# Fitting a nanobody to a DUF2087 domain-containing protein

How does a binder cover greasy patches without stranding the charges beside them? This site on a DUF2087 domain-containing protein poses that problem: its helices and loops mix arginines and histidines with leucines, isoleucines and prolines.

Target sequence: MSTFSRRETIPLAIDDLSGFARALRASLDAPPSHQQMLGLIARAAGYRNYQQLRAQAEPKPKADPKQVARALRHFDEHGRLLRFPGRTAMQALCLASIWARIPPRQVFNEREISARIDLHCAFRDAAQIRRSMVENRMLTRTCDGARYSRIEHRPSPEALALIAALQKL

Starting nanobody: QVQLVESGGGLVQAGGSLRLSCAASGSISSINIMGWYRQAPGKQRELVAAITSYGSTYYADSVKGRFTISRDNAKNTVYLQMNSLKPGDTAVYYCNLEQLRGAGLEEYWGQGTQVTVSS

A model of the two together, with the target as the first chain:
Amino acid sequence: MSTFSRRETIPLAIDDLSGFARALRASLDAPPSHQQMLGLIARAAGYRNYQQLRAQAEPKPKADPKQVARALRHFDEHGRLLRFPGRTAMQALCLASIWARIPPRQVFNEREISARIDLHCAFRDAAQIRRSMVENRMLTRTCDGARYSRIEHRPSPEALALIAALQKL
Amino acid sequence: QVQLVESGGGLVQAGGSLRLSCAASGSISSINIMGWYRQAPGKQRELVAAITSYGSTYYADSVKGRFTISRDNAKNTVYLQMNSLKPGDTAVYYCNLEQLRGAGLEEYWGQGTQVTVSS
């Protein structure tokens, strides 16, 4: 009867993948090409290919604080949208704050979703906001317009920063 | 975690009044909506009235002019004054709290209180 021994796990961080691949190639007789070696390293590390590994290692973009500050000017001290901006990029950013405040995975009729939007605006034009949210793929609607639902998506870095800032008013 | 405690339901004759209360306790964010939904047998749950932490209100058309929602932010308590009650208002009334925390919306429900309006 044998005793199980525990395998030691030794983590390894590689700061320069290209340099690591060159070092591996230099230690082999008839090594694969540099690109082939990168692919081998990626698959050994559990990735599908080098492209997948490279994509996950790239840093995520950070929010542009000037855009967030501009968006905040469209909200009052209670986090209500004071006015709908004219520029499309700013519209999308402001709409994301309203999107965050609509219950996910729930079906609404037109009156219900419009009432939800109105609760978060200091002006009375839920129809404009509702239409813009559909155009911006933040809400789905049925062909007959009878049912609406929130589209689940990952907000932009600016949208996330705006949503967080509104909670601190 | 938030807990909602409802009170004030019961049996009343048509034309009468009831006042529902719902107290929220626990970790409550600054951006929230409290309100009342109702569900009659065989029907889907519907929003009756809602009020935001900053006082904006909503009323369903079927209750507008008869029901008044209000809240006491210091107590995190919402009230529904129901006047001129009709047999069609008979339902289980549920307190609801929705609050924004980070980019996520949290939702909490009370156990429900029966309102029965007899003719």

Numbering is sequential along each chain, not by an antibody scheme. All structures and binding outcomes here are computed, not measured. Each variant makes its replacements in the incumbent, the best nanobody so far, and is compared with it.

## 1. What do Y54G and S56T do in CDR2?

Result: The pair is predicted to destabilize the complex greatly. Tyr54 of the incumbent packs against target His78 and Arg80 and hydrogen-bonds to His120 and the Leu119 backbone, while Ser56 grazes target Arg80 and Leu119. The variant cannot be placed reliably, and neither replacement can be blamed individually.

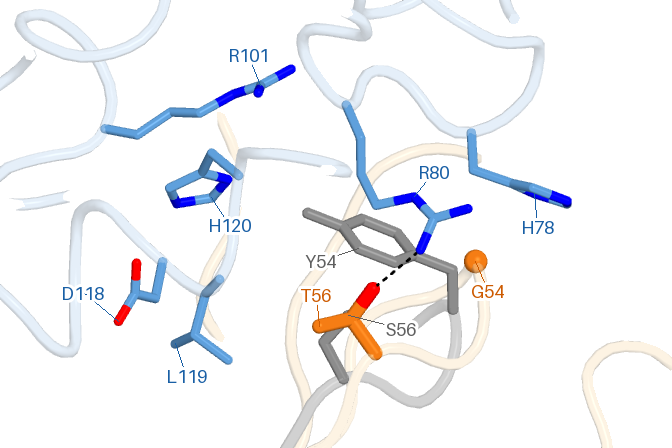
Y54G and S56T near target His78, Arg80, Leu119 and His120, with old side chains gray, new ones orange and target residues blue. Each close-up shows one of several predicted models, with close polar atoms joined by dashes; the description keeps to bonds found in a majority of the models.

## 2. How do I33D in CDR1 and G102R in CDR3 fare?

Result: Strong destabilization is predicted, with no trustworthy pose. The binder's Ile33 ordinarily rests on target His120, and its Gly102 backbone hydrogen-bonds to target Gln167. Either burying a carboxylate or crowding the glycine's position could be costly.

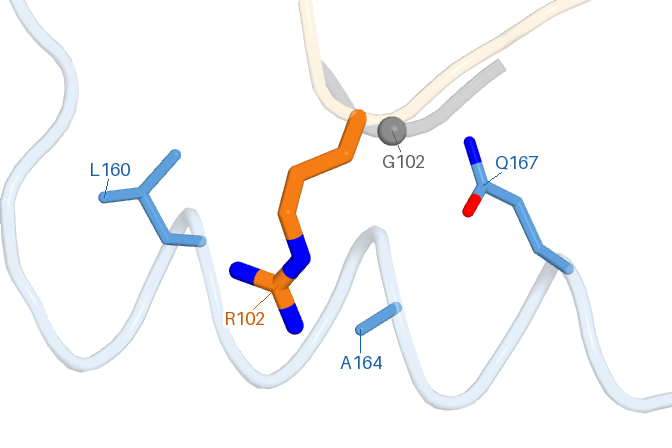
G102R near target Leu160, Ala164 and Gln167.

## 3. What follows from L105Y in CDR3?

Result: Predicted stability is about the same, so the incumbent stays. Leu105 lies against target Arg101, Ile102 and Pro103, whereas the tyrosine covers Ile102, Pro103 and Pro104. Aromatic rings pack well on prolines, but here one contact seems simply to be traded for another.

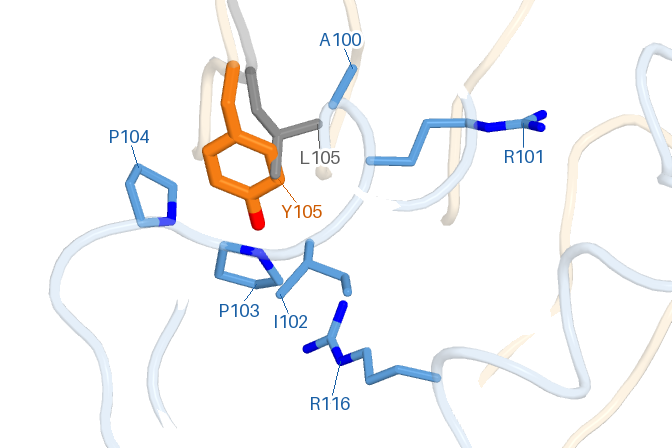
L105Y beside the target stretch from Arg101 to Pro104.

## 4. What about T52L in CDR2 with R101K in CDR3?

Result: This variant is predicted to destabilize the complex severely, and its placement is uncertain. In the incumbent, Thr52 packs on target Leu119, and the binder's own Arg101 only brushes target Gln167. Lysine keeps the charge, so leucine's bulk is a plausible but unproven cause.

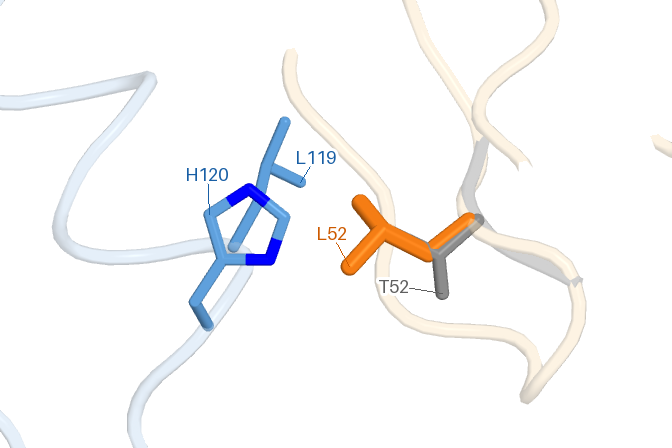
T52L near target Leu119 and His120, with the variant laid onto the earlier design's pose.

## 5. What happens when Y54G joins L105Y?

Result: The combination is predicted to stabilize the complex and becomes the incumbent. Tyr105 again covers target Ile102 to Pro104. Gly54 gives up tyrosine's packing and hydrogen bonds and scarcely reaches target His78, so the contacts do not explain the gain.

Since L105Y alone is neutral, Y54G appears to help, at least alongside Tyr105, perhaps by letting CDR2 settle differently. That casts suspicion on S56T in variant 1.

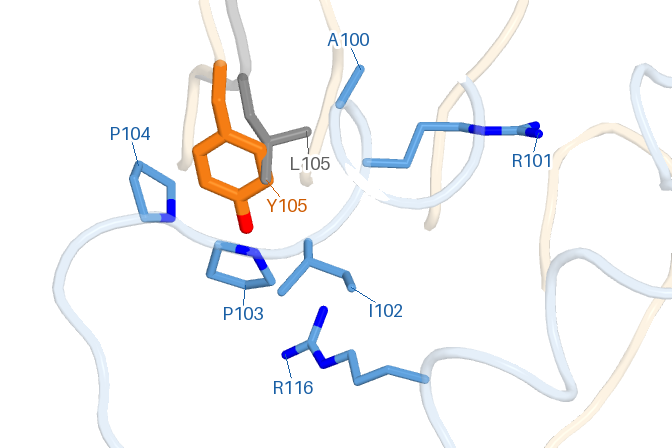
L105Y next to target Ile102, Pro103 and Pro104.

## 6. Where does G102L in CDR3 lead?

Result: Alone, it is predicted to destabilize the complex sharply. No dependable pose emerges to show whether the backbone hydrogen bond to target Gln167 survives. Together with variant 2, this suggests that the position needs glycine's small size or backbone freedom.

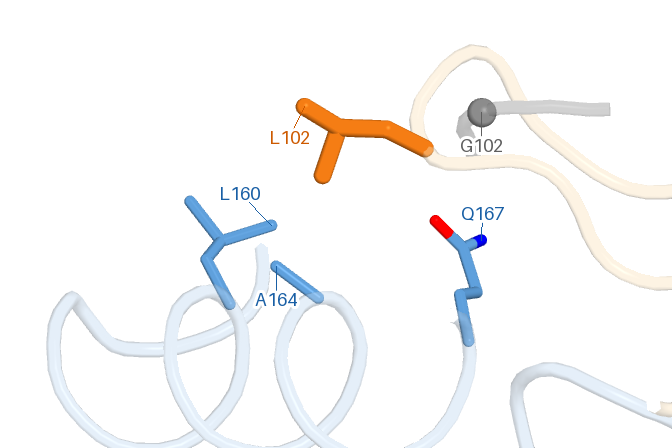
G102L near target Leu160, Ala164 and Gln167.

## 7. What does S56N do in CDR2?

Result: Stabilization is predicted, and Asn56 is carried forward. In the incumbent, Ser56 hydrogen-bonds to target Arg80 and packs on Leu119. Asparagine keeps both contacts and adds hydrogen bonds to the backbone of target Asp118, Leu119 and Cys121. The binder's Gly54 backbone also gains one to Arg80. An amide both donates and accepts, which probably suits this exposed stretch of main chain.

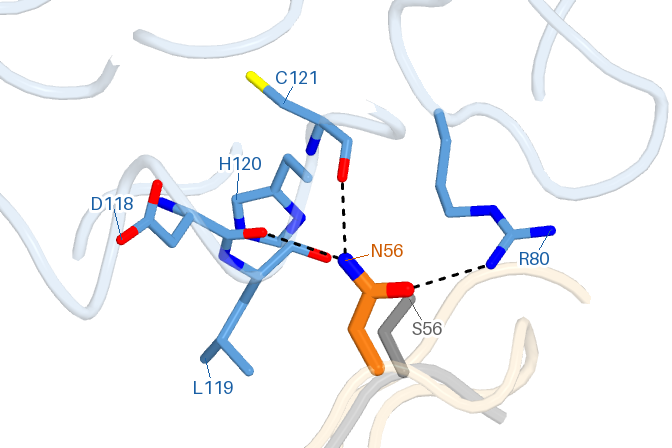
S56N among target Arg80, Asp118, Leu119 and Cys121.

## 8. How do N56R in CDR2 and E107Y in CDR3 compare?

Result: They are predicted to leave the complex far less stable, with no convincing pose. The binder's Glu107 has no consistent target contact, whereas its Asn56 is richly hydrogen-bonded. A long cation beside target Arg80 is the likelier culprit, though the pairing leaves that open.

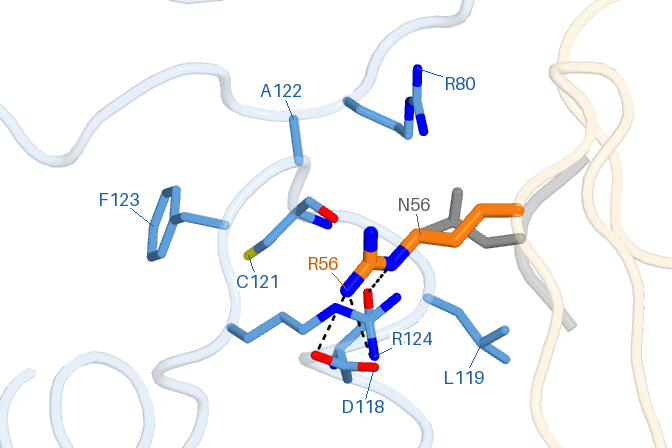
N56R near target Arg80, Asp118, Leu119 and Cys121.

## 9. What is the effect of I31P in CDR1?

Result: A large destabilization is predicted. Ile31 packs on target Leu166, but proline meets Gln167 instead. Elsewhere, hydrogen bonds from Gly54 to target Arg80 and from Asn56 to target Cys121 disappear, as does the salt bridge from framework Asp61 to target Arg111. Proline's rigid backbone may shift how the whole nanobody sits.

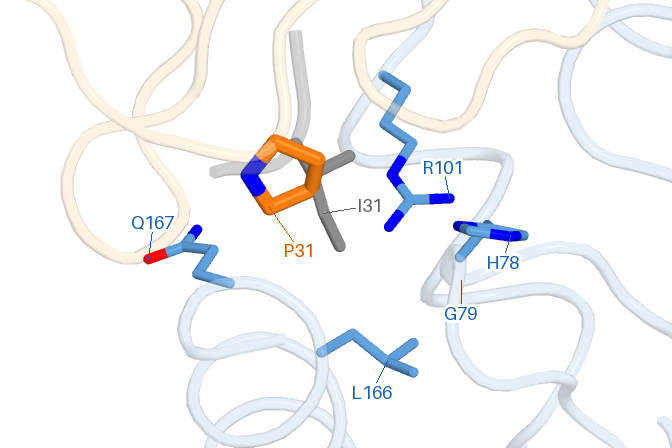
I31P beside target Leu166 and Gln167.

## 10. What comes of N56Q in CDR2 with Y105G in CDR3?

Result: The pair is predicted to destabilize the complex heavily, and no binding arrangement is credible. Glutamine's extra carbon may push the amide past its partners around target Asp118, while glycine removes the ring covering target Ile102 to Pro104. Either could account for the loss.

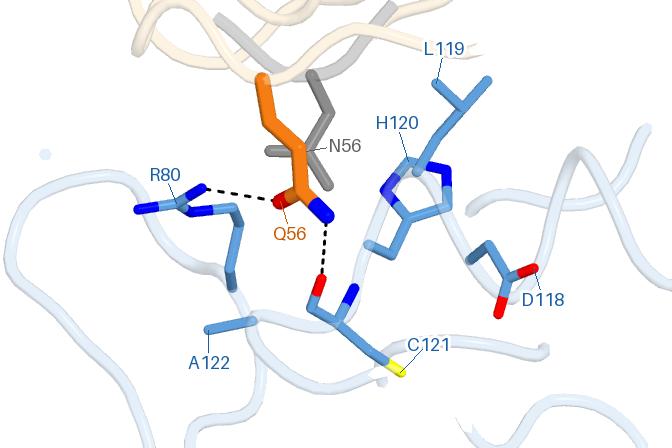
N56Q near target Arg80, Asp118, Leu119 and Cys121.

## 11. How does T52A in CDR2 turn out?

Result: It is predicted to stabilize the complex and enters the incumbent. Alanine has little contact with target Leu119, where threonine packed, but the binder's Ile33 now reaches that leucine. Asn56 loses its hydrogen bond to the Leu119 backbone. The smaller side chain may make room for a better hydrophobic fit that outweighs this loss.

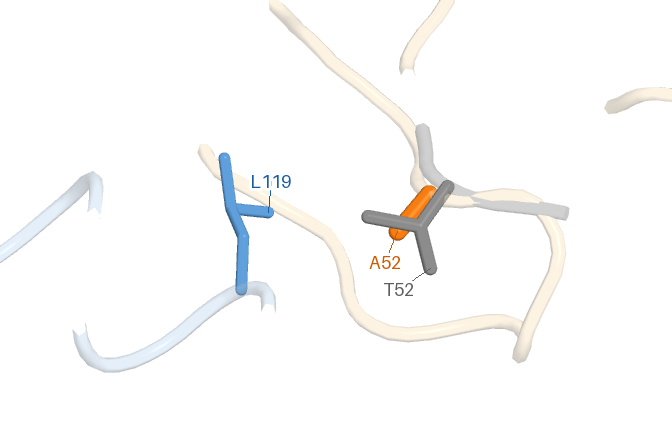
T52A beside target Leu119.

## 12. What do A52R in CDR2 and L100N in CDR3 bring?

Result: The complex is predicted to be strongly destabilized. Unlike alanine, Arg52 packs on target Arg80 and hydrogen-bonds to His120 and the Leu119 backbone, but it also approaches the like charge of target Arg101. Asn100 abandons leucine's packing on target Ala100 and Ile163 for packing and a hydrogen bond at Gln167. Framework Lys64 no longer sits near target Arg111.

That relief and the new hydrogen bonds apparently cannot offset the added repulsion, the lost hydrophobic cover, or both.

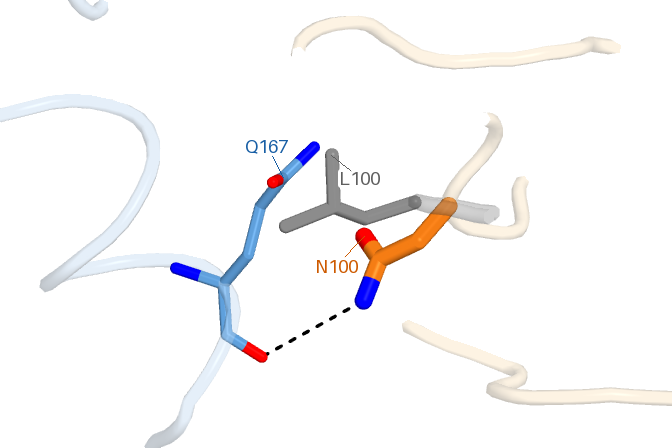
L100N near target Gln167, with the old binder laid onto the new pose.

## 13. What does Y105F do in CDR3?

Result: Predicted stability is essentially unchanged, and Tyr105 stays. Both rings lie along target Arg101, Ile102, Pro103 and Pro104, so the hydroxyl seems to contribute little.

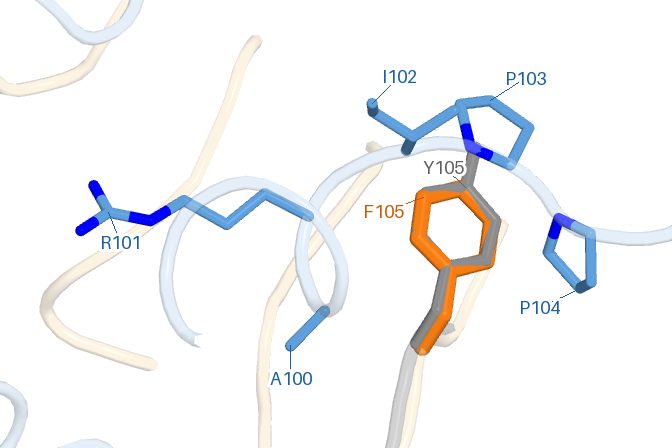
Y105F along the target stretch from Arg101 to Pro104.

## 14. And T57K in CDR2?

Result: It is predicted neither to stabilize nor to destabilize the complex appreciably, so Thr57 remains. Both side chains merely skim target Leu119, and a charge this peripheral probably stays in water.

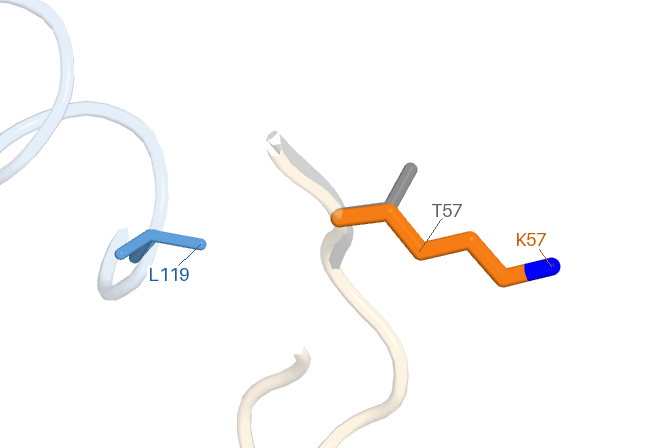
T57K near target Leu119.

## 15. How do N56Y in CDR2 and Y105I in CDR3 perform?

Result: Severe destabilization is predicted, and the pose is unresolved. Tyrosine is unlikely to reproduce asparagine's hydrogen bonds to target Arg80, Asp118 and Cys121, and branched isoleucine may fit the target's prolines less well than a ring. Their effects cannot be separated.

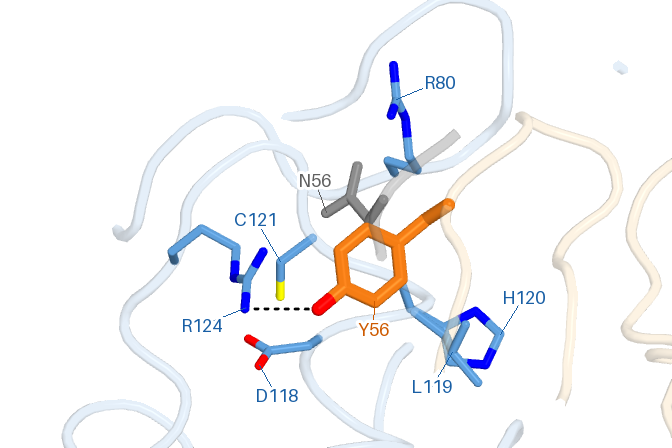
N56Y near target Arg80, Asp118, Leu119 and Cys121.

## 16. What follows from S30T in CDR1?

Result: The prediction shows no real change in stability, and Ser30 is kept. Both residues hydrogen-bond to the backbone of target Gln167, and the added methyl appears to be harmless.

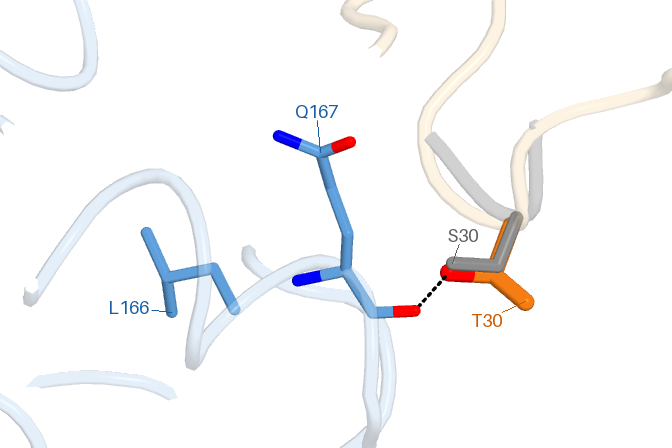
S30T beside target Leu166 and Gln167.

## Which design leads overall?

Variant 11 does, carrying T52A, Y54G, S56N and L105Y. Its interface is modelled with confidence, and the complex is predicted to be far more stable than the starting one.

Final nanobody: QVQLVESGGGLVQAGGSLRLSCAASGSISSINIMGWYRQAPGKQRELVAAIASGGNTYYADSVKGRFTISRDNAKNTVYLQMNSLKPGDTAVYYCNLEQLRGAGYEEYWGQGTQVTVSS

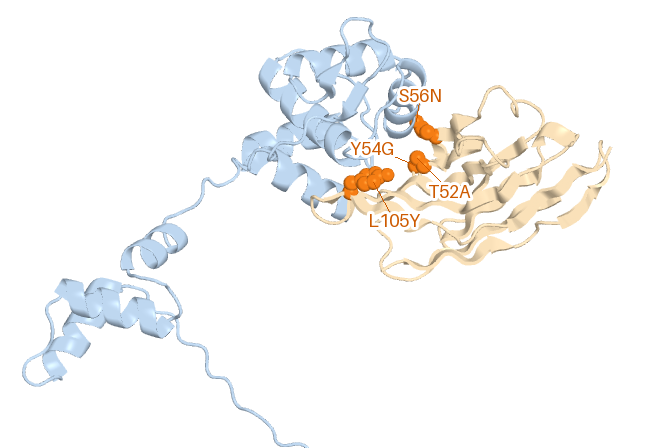
The whole final complex, with the target pale blue, the binder pale orange and side chains that differ from the start as orange spheres.

## What does this target want from a binder?

In CDR2, the predictions favor small residues at 52 and 54, with Asn56 hydrogen-bonding to target Arg80 and the backbone of Asp118 and Cys121.

They also favor keeping hydrophobic cover: Ile31 on target Leu166, Ile33 on Leu119 and His120, Leu100 on Ala100 and Ile163, and tyrosine or phenylalanine at 105 along Arg101 to Pro104. A hydroxyl at binder position 30 and the Gly102 backbone hold target Gln167.

The target's arginines find partners in binder residues that no variant tests: Tyr37 and Glu98 for Arg116, and Asp61 for Arg111.

The predictions argue most directly against proline at binder position 31 and leucine at 102. Bulk at 52, longer side chains at 56 and polar replacements at 33 or 100 also look unfavorable, though these appear only in paired replacements.